The target is a DUF5082 domain-containing protein from Bacillaceae, possibly a single domain of it.

Target sequence: MMFGWFKSETEKKRDDYYELYQRLQDAKSEHDKLVNEAEASYSSYISTVPNLSNFEIPSNDFDWKREELNSELLRYFDYEKNKRSAITQAASRAYQRYEYYKNLAIKEEQE

Starting binder sequence: MKKIVELALEMLKEGIKDGKLHEFDNTDGFKNLIDLLKVVAKNIDDPKVKEILEELLDIMKDAYDSAVENGEYIIDLSDIEKLIKKLNS

All structures and binding outcomes here are computed predictions, and none has been measured.

As for Phe24Leu+Leu36Ala, the binder is predicted to bind about as well as before, and the parent sequence is kept. In the binder's loop, Leu24 maintains the contact with target Phe62. In its second helix, Ala36 retains target Phe77 but cannot reach Ser41, Tyr42, Tyr45 or Leu73. Binder Val39 now also meets Phe77, which may partly offset the smaller side chain.

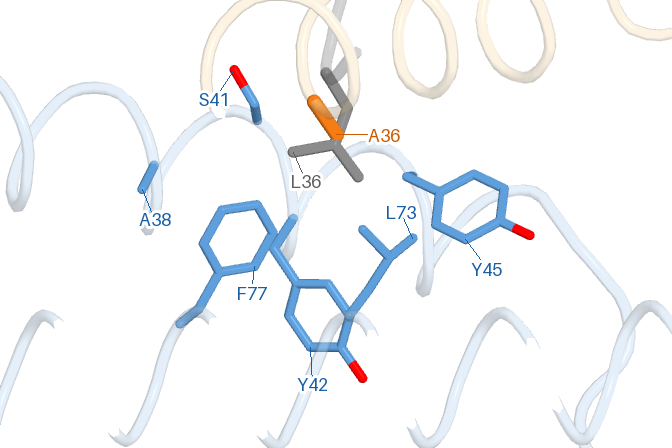
Leu36Ala is shown near target Tyr42, Tyr45, Leu73 and Phe77, with the old side chain in gray, the new one in orange and target residues in blue. Each close-up shows one of several predicted models, with close polar atoms joined by dashes; the discussion ignores those that don't recur across predictions.

In our computational screen, Asn32Met+Asp35Ser is predicted to leave binding essentially unchanged and is not adopted. Both changes lie in the binder's second helix. Met32 still rests against target Ser44 and Tyr45 but lacks the asparagine's hydrogen bonds to Thr48 and the Ser44 backbone, suggesting that these are dispensable. Position 35 only grazes target Ser41 with either side chain.

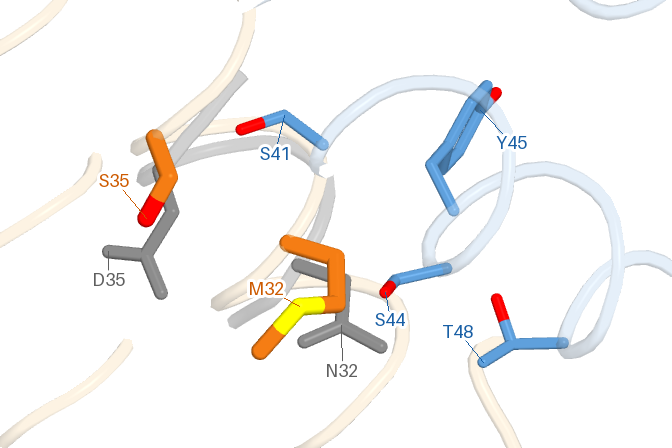
Asn32Met+Asp35Ser is shown with target Ser41, Ser44, Tyr45 and Thr48.

Consider Val40Ile, which improves predicted binding and becomes the parent sequence. Val40, in the binder's second helix, only brushes target Leu73, whereas the longer isoleucine settles against Tyr76. Added nonpolar contact with that aromatic ring plausibly accounts for the gain, even though binder Leu36 loses touch with target Phe77.

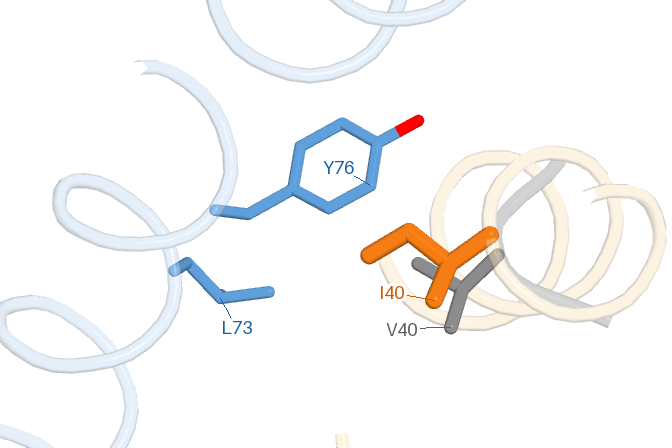
Val40Ile is shown with target Leu73 and Tyr76.

Between the Ile4Phe+Glu23Met mutant and the parent sequence, the mutant is predicted to bind far more weakly and is discarded. In the binder's first helix, Phe4 keeps target Leu73 and gains Leu69, but gives up Glu72 and Tyr76. In the loop, Met23 keeps target Phe62 and reaches Leu52, Phe55, Ile57 and Ser59, trading away a salt bridge to Arg66 and a likely repulsion from Asp63. Binder Ala8, Lys20 and Phe24 also lose contacts. The bulky ring or the missing salt bridge could be responsible.

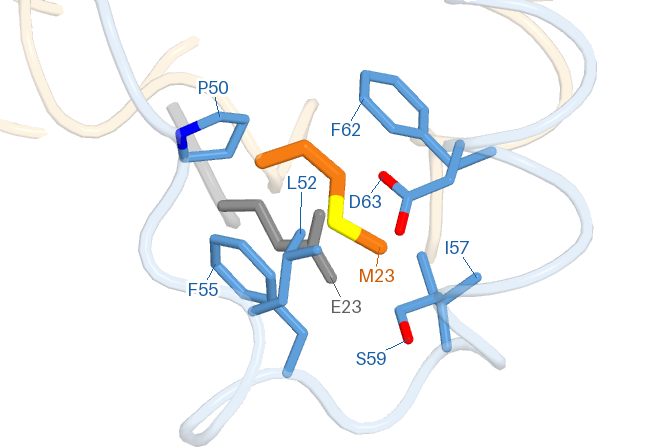
Glu23Met is shown with target residues including Leu52, Phe55, Ile57, Ser59, Phe62 and Asp63.

With Leu36Gln, the predicted association deteriorates sharply, so the parent sequence stands. Binder Leu36 lies against target Ser41, Tyr42, Tyr45 and Leu73. Glutamine exchanges Tyr45 for Phe77 and forms hydrogen bonds with Ser41 and the Tyr42 backbone. These probably fail to repay the cost of burying a polar amide in a largely hydrophobic pocket. The salt bridge from binder Glu10 to target Lys65 and the hydrogen bond from binder Asn32 to target Thr48 also disappear.

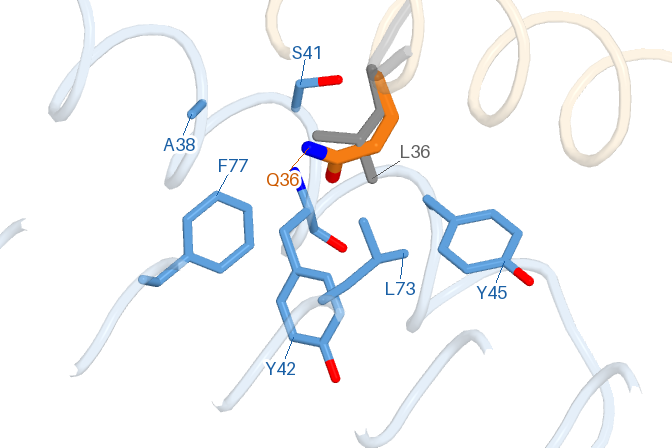
Leu36Gln is shown with target Ser41, Tyr42, Tyr45, Leu73 and Phe77.

Predicted binding under Leu7Ala+Asn32Gly is improved, and both changes enter the parent sequence. In the binder's first helix, Ala7 keeps target Leu69 while withdrawing from Glu68 and Glu72. Gly32 gives up the asparagine's hydrogen bonds and only skims target Ser41, Ser44 and Tyr45. Binder Val39 gains target Leu34, but other contacts fade, including the Glu10 salt bridge to target Lys65. Smaller residues may let the helices seat more comfortably, although the contacts offer no clear explanation and neither change is tested alone.

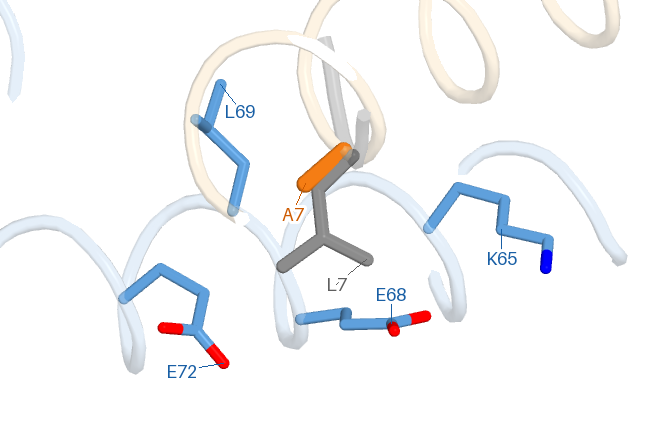
Leu7Ala is shown with target Lys65, Glu68, Leu69 and Glu72.

As for Gly15Met+Leu33Phe, the binder ends up with far worse predicted binding, and the pair is dropped. In the parent sequence, Gly15 of the first helix sits just within reach of target Phe62, and Leu33 of the second lies against target Tyr45 and Leu69. The mutant cannot be placed reliably on the target, so its contacts are unknown. Both changes add bulk, and either could crowd the interface or the binder's own fold.

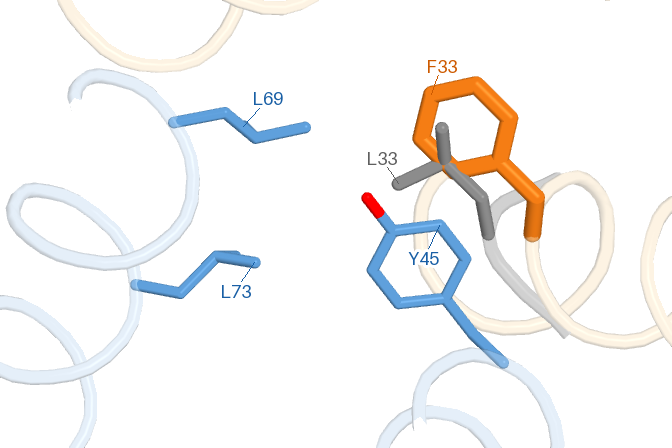
Leu33Phe is shown with target Tyr45, Leu69 and Leu73.

Our screen predicts that Asn26His leaves binding about the same, and the parent sequence is retained. Asn26, in the binder's loop, touches target Thr48, whereas histidine finds no consistent partner. Binder Phe24 meanwhile picks up target Tyr45. The Thr48 contact appears to be minor or easily compensated.

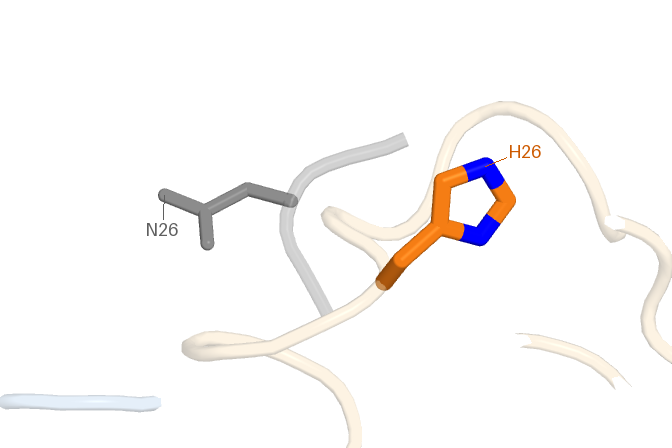
Asn26His is shown with the old binder laid onto the new pose and no target residue close enough to be drawn.

Consider Met11Lys+Phe24Leu, which greatly worsens predicted binding and is set aside. No dependable model of this complex emerges. In the parent sequence, Met11 of the first helix nestles among target Phe62, Lys65, Arg66 and Leu69, and binder Phe24 also touches Phe62. Because Phe24Leu is tolerated in an earlier mutant, suspicion falls on Lys11, which would put a positive charge in a partly hydrophobic site bordered by basic residues.

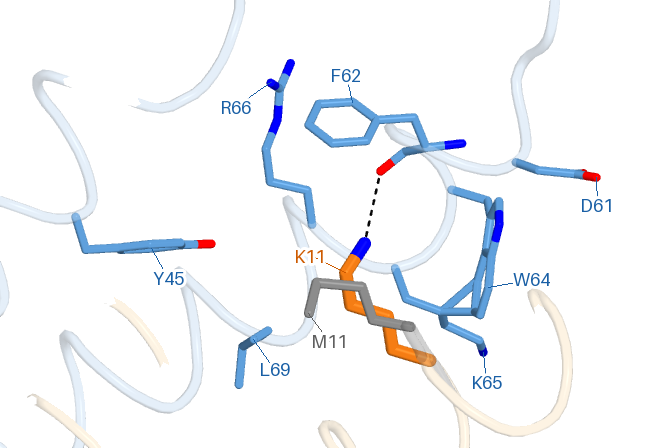
Met11Lys is shown with target residues including Phe62, Lys65, Arg66 and Leu69.

Compared with the parent sequence, the Ala7Gln+Gly29His mutant is expected to bind more weakly and is not kept. Gln7 adds target Glu68 to the Leu69 contact. In the binder's second helix, Gly29 scarcely meets the target, whereas His29 lies against Tyr45, Thr48, Val49 and Pro50 and hydrogen bonds to Thr48 and the Tyr45 backbone. Binder Val39 loses target Leu34. The new contacts do not explain the decline, although larger residues at these sites may disturb how the helices sit.

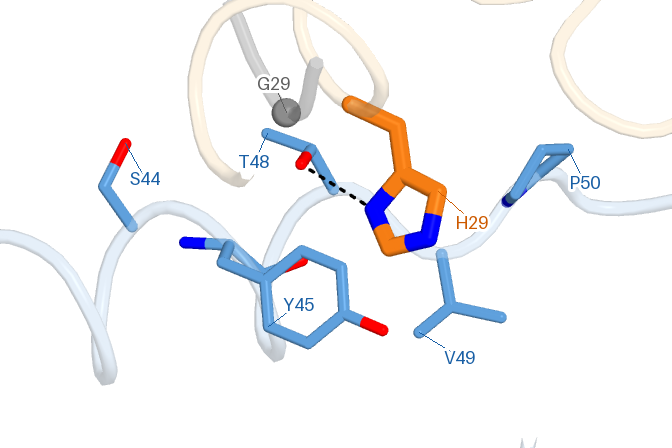
Gly29His is shown with target Ser44, Tyr45, Thr48, Val49 and Pro50.

With Glu10Asp, the modelled association seems to hold, and the parent sequence remains in place. Both acids touch target Lys65 from the binder's first helix, and the shorter aspartate also forms a salt bridge with it. That ion pair brings no evident benefit, perhaps because water competes for both charges.

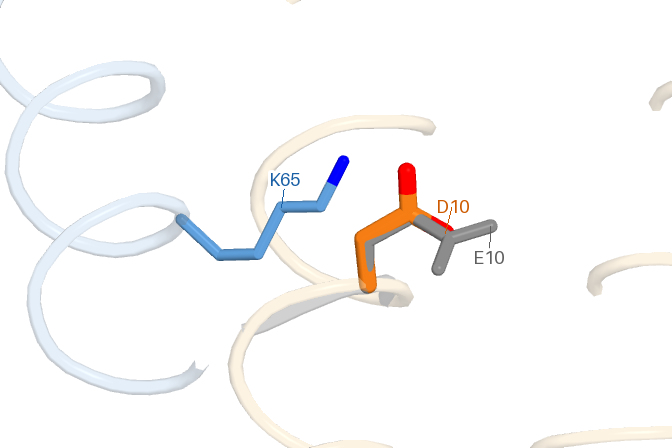
Glu10Asp is shown with target Lys65.

Binding under Asn26Thr+Leu33Ile is predicted to be severely impaired, and neither change is carried forward. Thr26 retains only a faint contact with target Thr48, while Ile33 meets target Tyr45 and Leu69 just as leucine does. Binder Ile4 gains target Leu73 and binder Val39 loses target Leu34, shifts that hardly explain so large a drop. Since position 26 tolerates histidine, the β-branched shape of Ile33 is the likelier cause, though this is unproven.

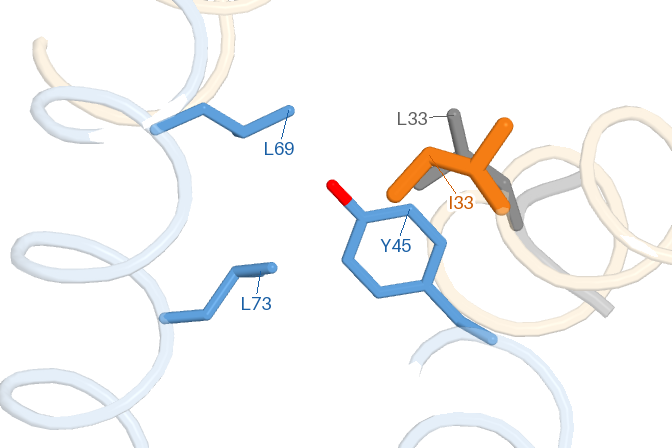
Leu33Ile is shown with target Tyr45, Leu69 and Leu73.

As for Glu14Ala+Val39Ile, the binder is predicted to bind better, and this mutant becomes the parent sequence. In the first helix, Ala14 preserves contact with target Asp61 and Phe62 while removing a negative charge beside Asp61. In the second, Ile39 offers more nonpolar surface to the same target residues as valine, Leu34, Glu37 and Ala38. Binder Phe24 gains target Tyr45, and binder Lys20 leaves target Phe62. Relieved repulsion, a fuller fit or both could underlie the improvement.

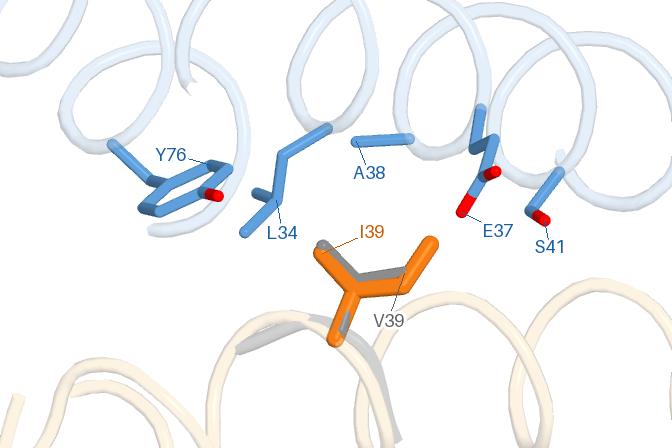
Val39Ile is shown with target Leu34, Glu37, Ala38, Ser41 and Tyr76.

In the computational screen, Gly15Arg is predicted to weaken binding and is rejected. Unlike glycine, the arginine leans firmly on target Phe62 and hydrogen bonds to the backbone of Asn51, a residue that binder Asp25 now also engages. However, binder Asn26 loses target Thr48 and binder Ile39 loses target Leu34. Accommodating a long side chain here may shift the binder at the expense of contacts elsewhere.

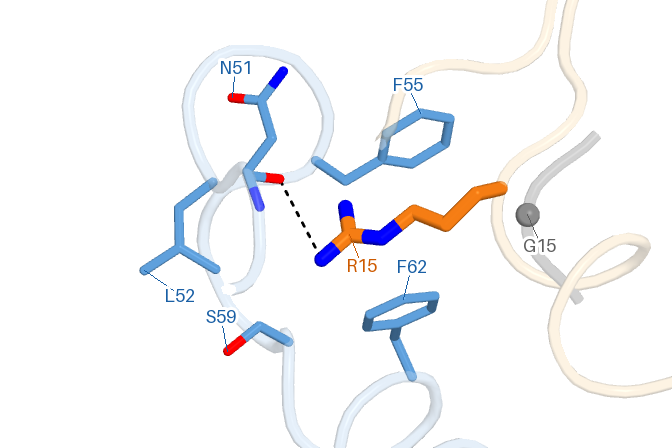
Gly15Arg is shown with target Asn51, Leu52, Phe55, Ser59 and Phe62.

Consider Leu33Pro+Leu36Asp, which makes predicted binding far worse and is not retained. The binder's Leu33 normally meets target Tyr45 and Leu69, and its Leu36 meets Ala38, Tyr42 and Leu73. The mutant's position on the target is too uncertain to interpret. Proline probably disrupts the second helix, and aspartate would bring a charge into a hydrophobic pocket, so either change might suffice.

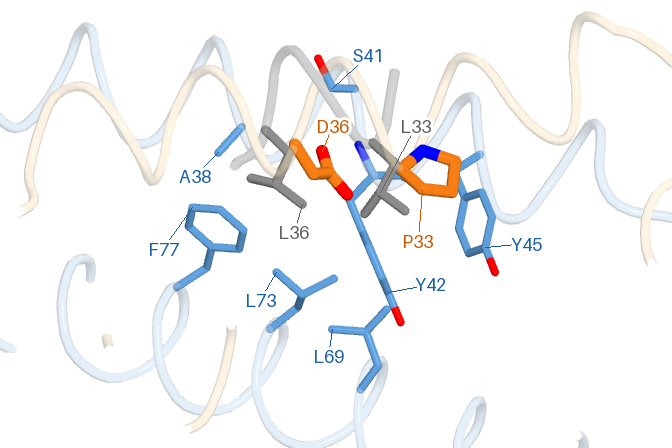
Leu33Pro+Leu36Asp is shown with target residues including Tyr42, Tyr45, Leu69 and Leu73.

Set against the parent sequence, the Glu23Val+Leu36Ala mutant is expected to bind much more weakly and is discarded. Val23 keeps target Phe62 and removes the like charge near Asp63. Ala36 touches only target Ser41, vacating the space by Ala38, Tyr42 and Leu73. Binder Met1 also loses target Tyr79, and binder Asn26 loses target Thr48. An underfilled pocket is plausible, but Leu36Ala is tolerated alongside Phe24Leu in the starting design, so the altered background or Val23 may be decisive.

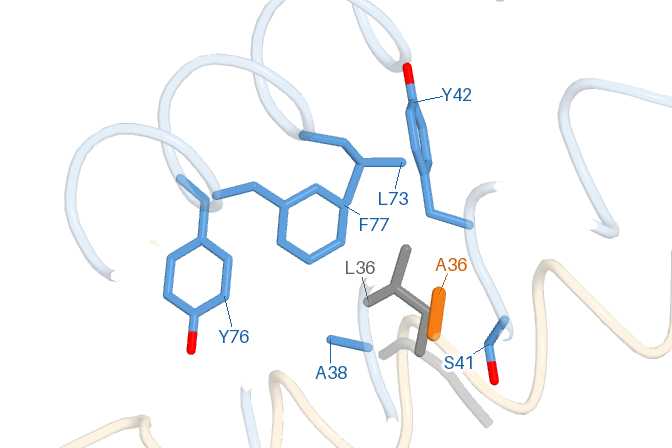
Leu36Ala is shown with target Ala38, Ser41, Tyr42, Leu73, Tyr76 and Phe77.

With Met1Ile+Leu36Phe, the computed association deteriorates greatly, and the parent sequence is kept. Met1, at the binder's N terminus, lies against target Tyr76 and Tyr79, whereas isoleucine makes no lasting contact. Phe36 keeps the leucine's partners and extends to target Ser41, Tyr76 and Phe77, while binder Asn43 loses its hydrogen bond to target Glu80. The lost terminal contacts and an overfilled pocket could both contribute.

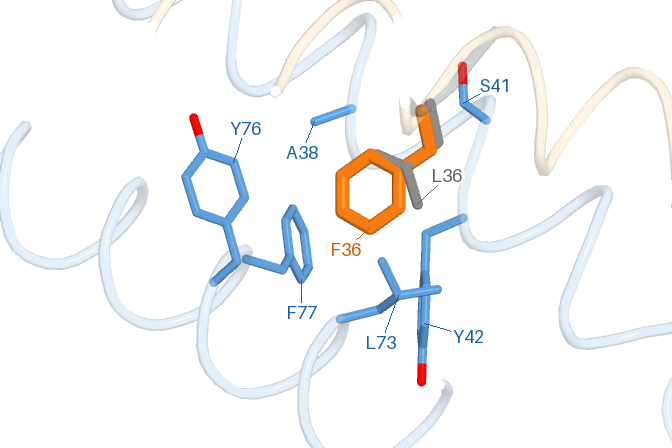
Leu36Phe, from the Met1Ile+Leu36Phe mutant, is shown with target Ala38, Ser41, Tyr42, Leu73, Tyr76 and Phe77.

Predicted binding under Leu36Phe alone is impaired, and the change is not adopted. The ring again adds target Tyr76 and Phe77, but binder Ile39 loses target Leu34 and binder Asn43 loses its bond to target Glu80. Phenylalanine may thus nudge the end of the second helix out of position. The decline is smaller than with Met1Ile+Leu36Phe, suggesting that Met1 makes its own contribution.

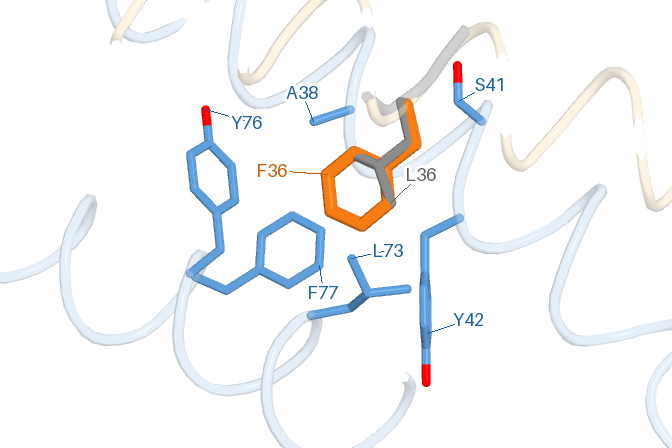
Leu36Phe is shown with target Ala38, Ser41, Tyr42, Leu73, Tyr76 and Phe77.

As for Met11Arg+Leu33Ile, predicted binding ends up far worse, and the parent sequence stands. Arg11 keeps target Arg66 and Leu69 but loses Phe62 and Lys65, while Ile33 keeps Tyr45 and exchanges Leu69 for Leu73. Binder Ala8 and Ala14 also leave target Leu69 and Phe62, respectively. A salt bridge from binder Glu10 to target Lys65 and a hydrogen bond from the Ala14 backbone to target Ser59 apparently do not compensate. Both a positive charge at 11 and isoleucine at 33 occur in earlier unfavorable mutants, so neither can be singled out.

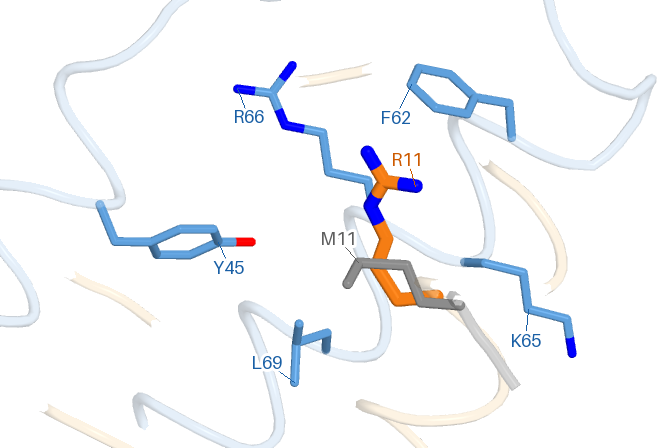
Met11Arg is shown with target Tyr45, Phe62, Lys65, Arg66 and Leu69.

The best design overall carries Leu7Ala+Glu14Ala+Asn32Gly+Val39Ile+Val40Ile. It is predicted to bind far better than the starting design, with a confidently modelled interface.

Final binder sequence: MKKIVEAALEMLKAGIKDGKLHEFDNTDGFKGLIDLLKIIAKNIDDPKVKEILEELLDIMKDAYDSAVENGEYIIDLSDIEKLIKKLNS

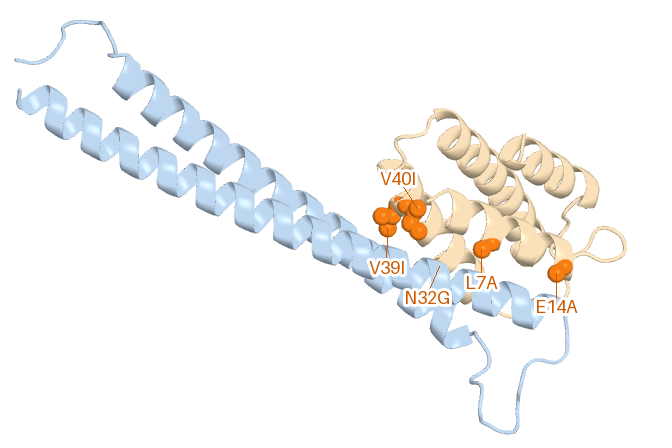
The whole final complex is shown with the target in pale blue, the binder in pale orange and side chains that differ from the start as orange spheres.

For this target, the predictions favor closely fitted nonpolar side chains across a largely helical surface. The binder's Met11 covers target Phe62 and Leu69, its Leu33 covers Tyr45 and Leu69, and its Leu36 sits against Ala38, Tyr42 and Leu73. Isoleucine is favored at binder position 40, against target Tyr76, and suits position 39, near target Leu34. Binder Met1 on target Tyr76 and Tyr79 appears worth keeping, and the favored designs also retain binder Ile4, Glu23 and Phe24. Small residues suit binder positions 7, 14, 15, 29 and 32, although only position 15 is tested alone.

The predictions disfavor polar or aromatic replacements for binder Leu36 and arginine at 15. On the evidence of paired changes, they also discourage a positive charge at 11, any tested replacement of Leu33, and an acid at 14 facing target Asp61. Extra hydrogen bonds, salt bridges or bulk bring no reliable predicted gain, particularly when they displace existing hydrophobic contacts.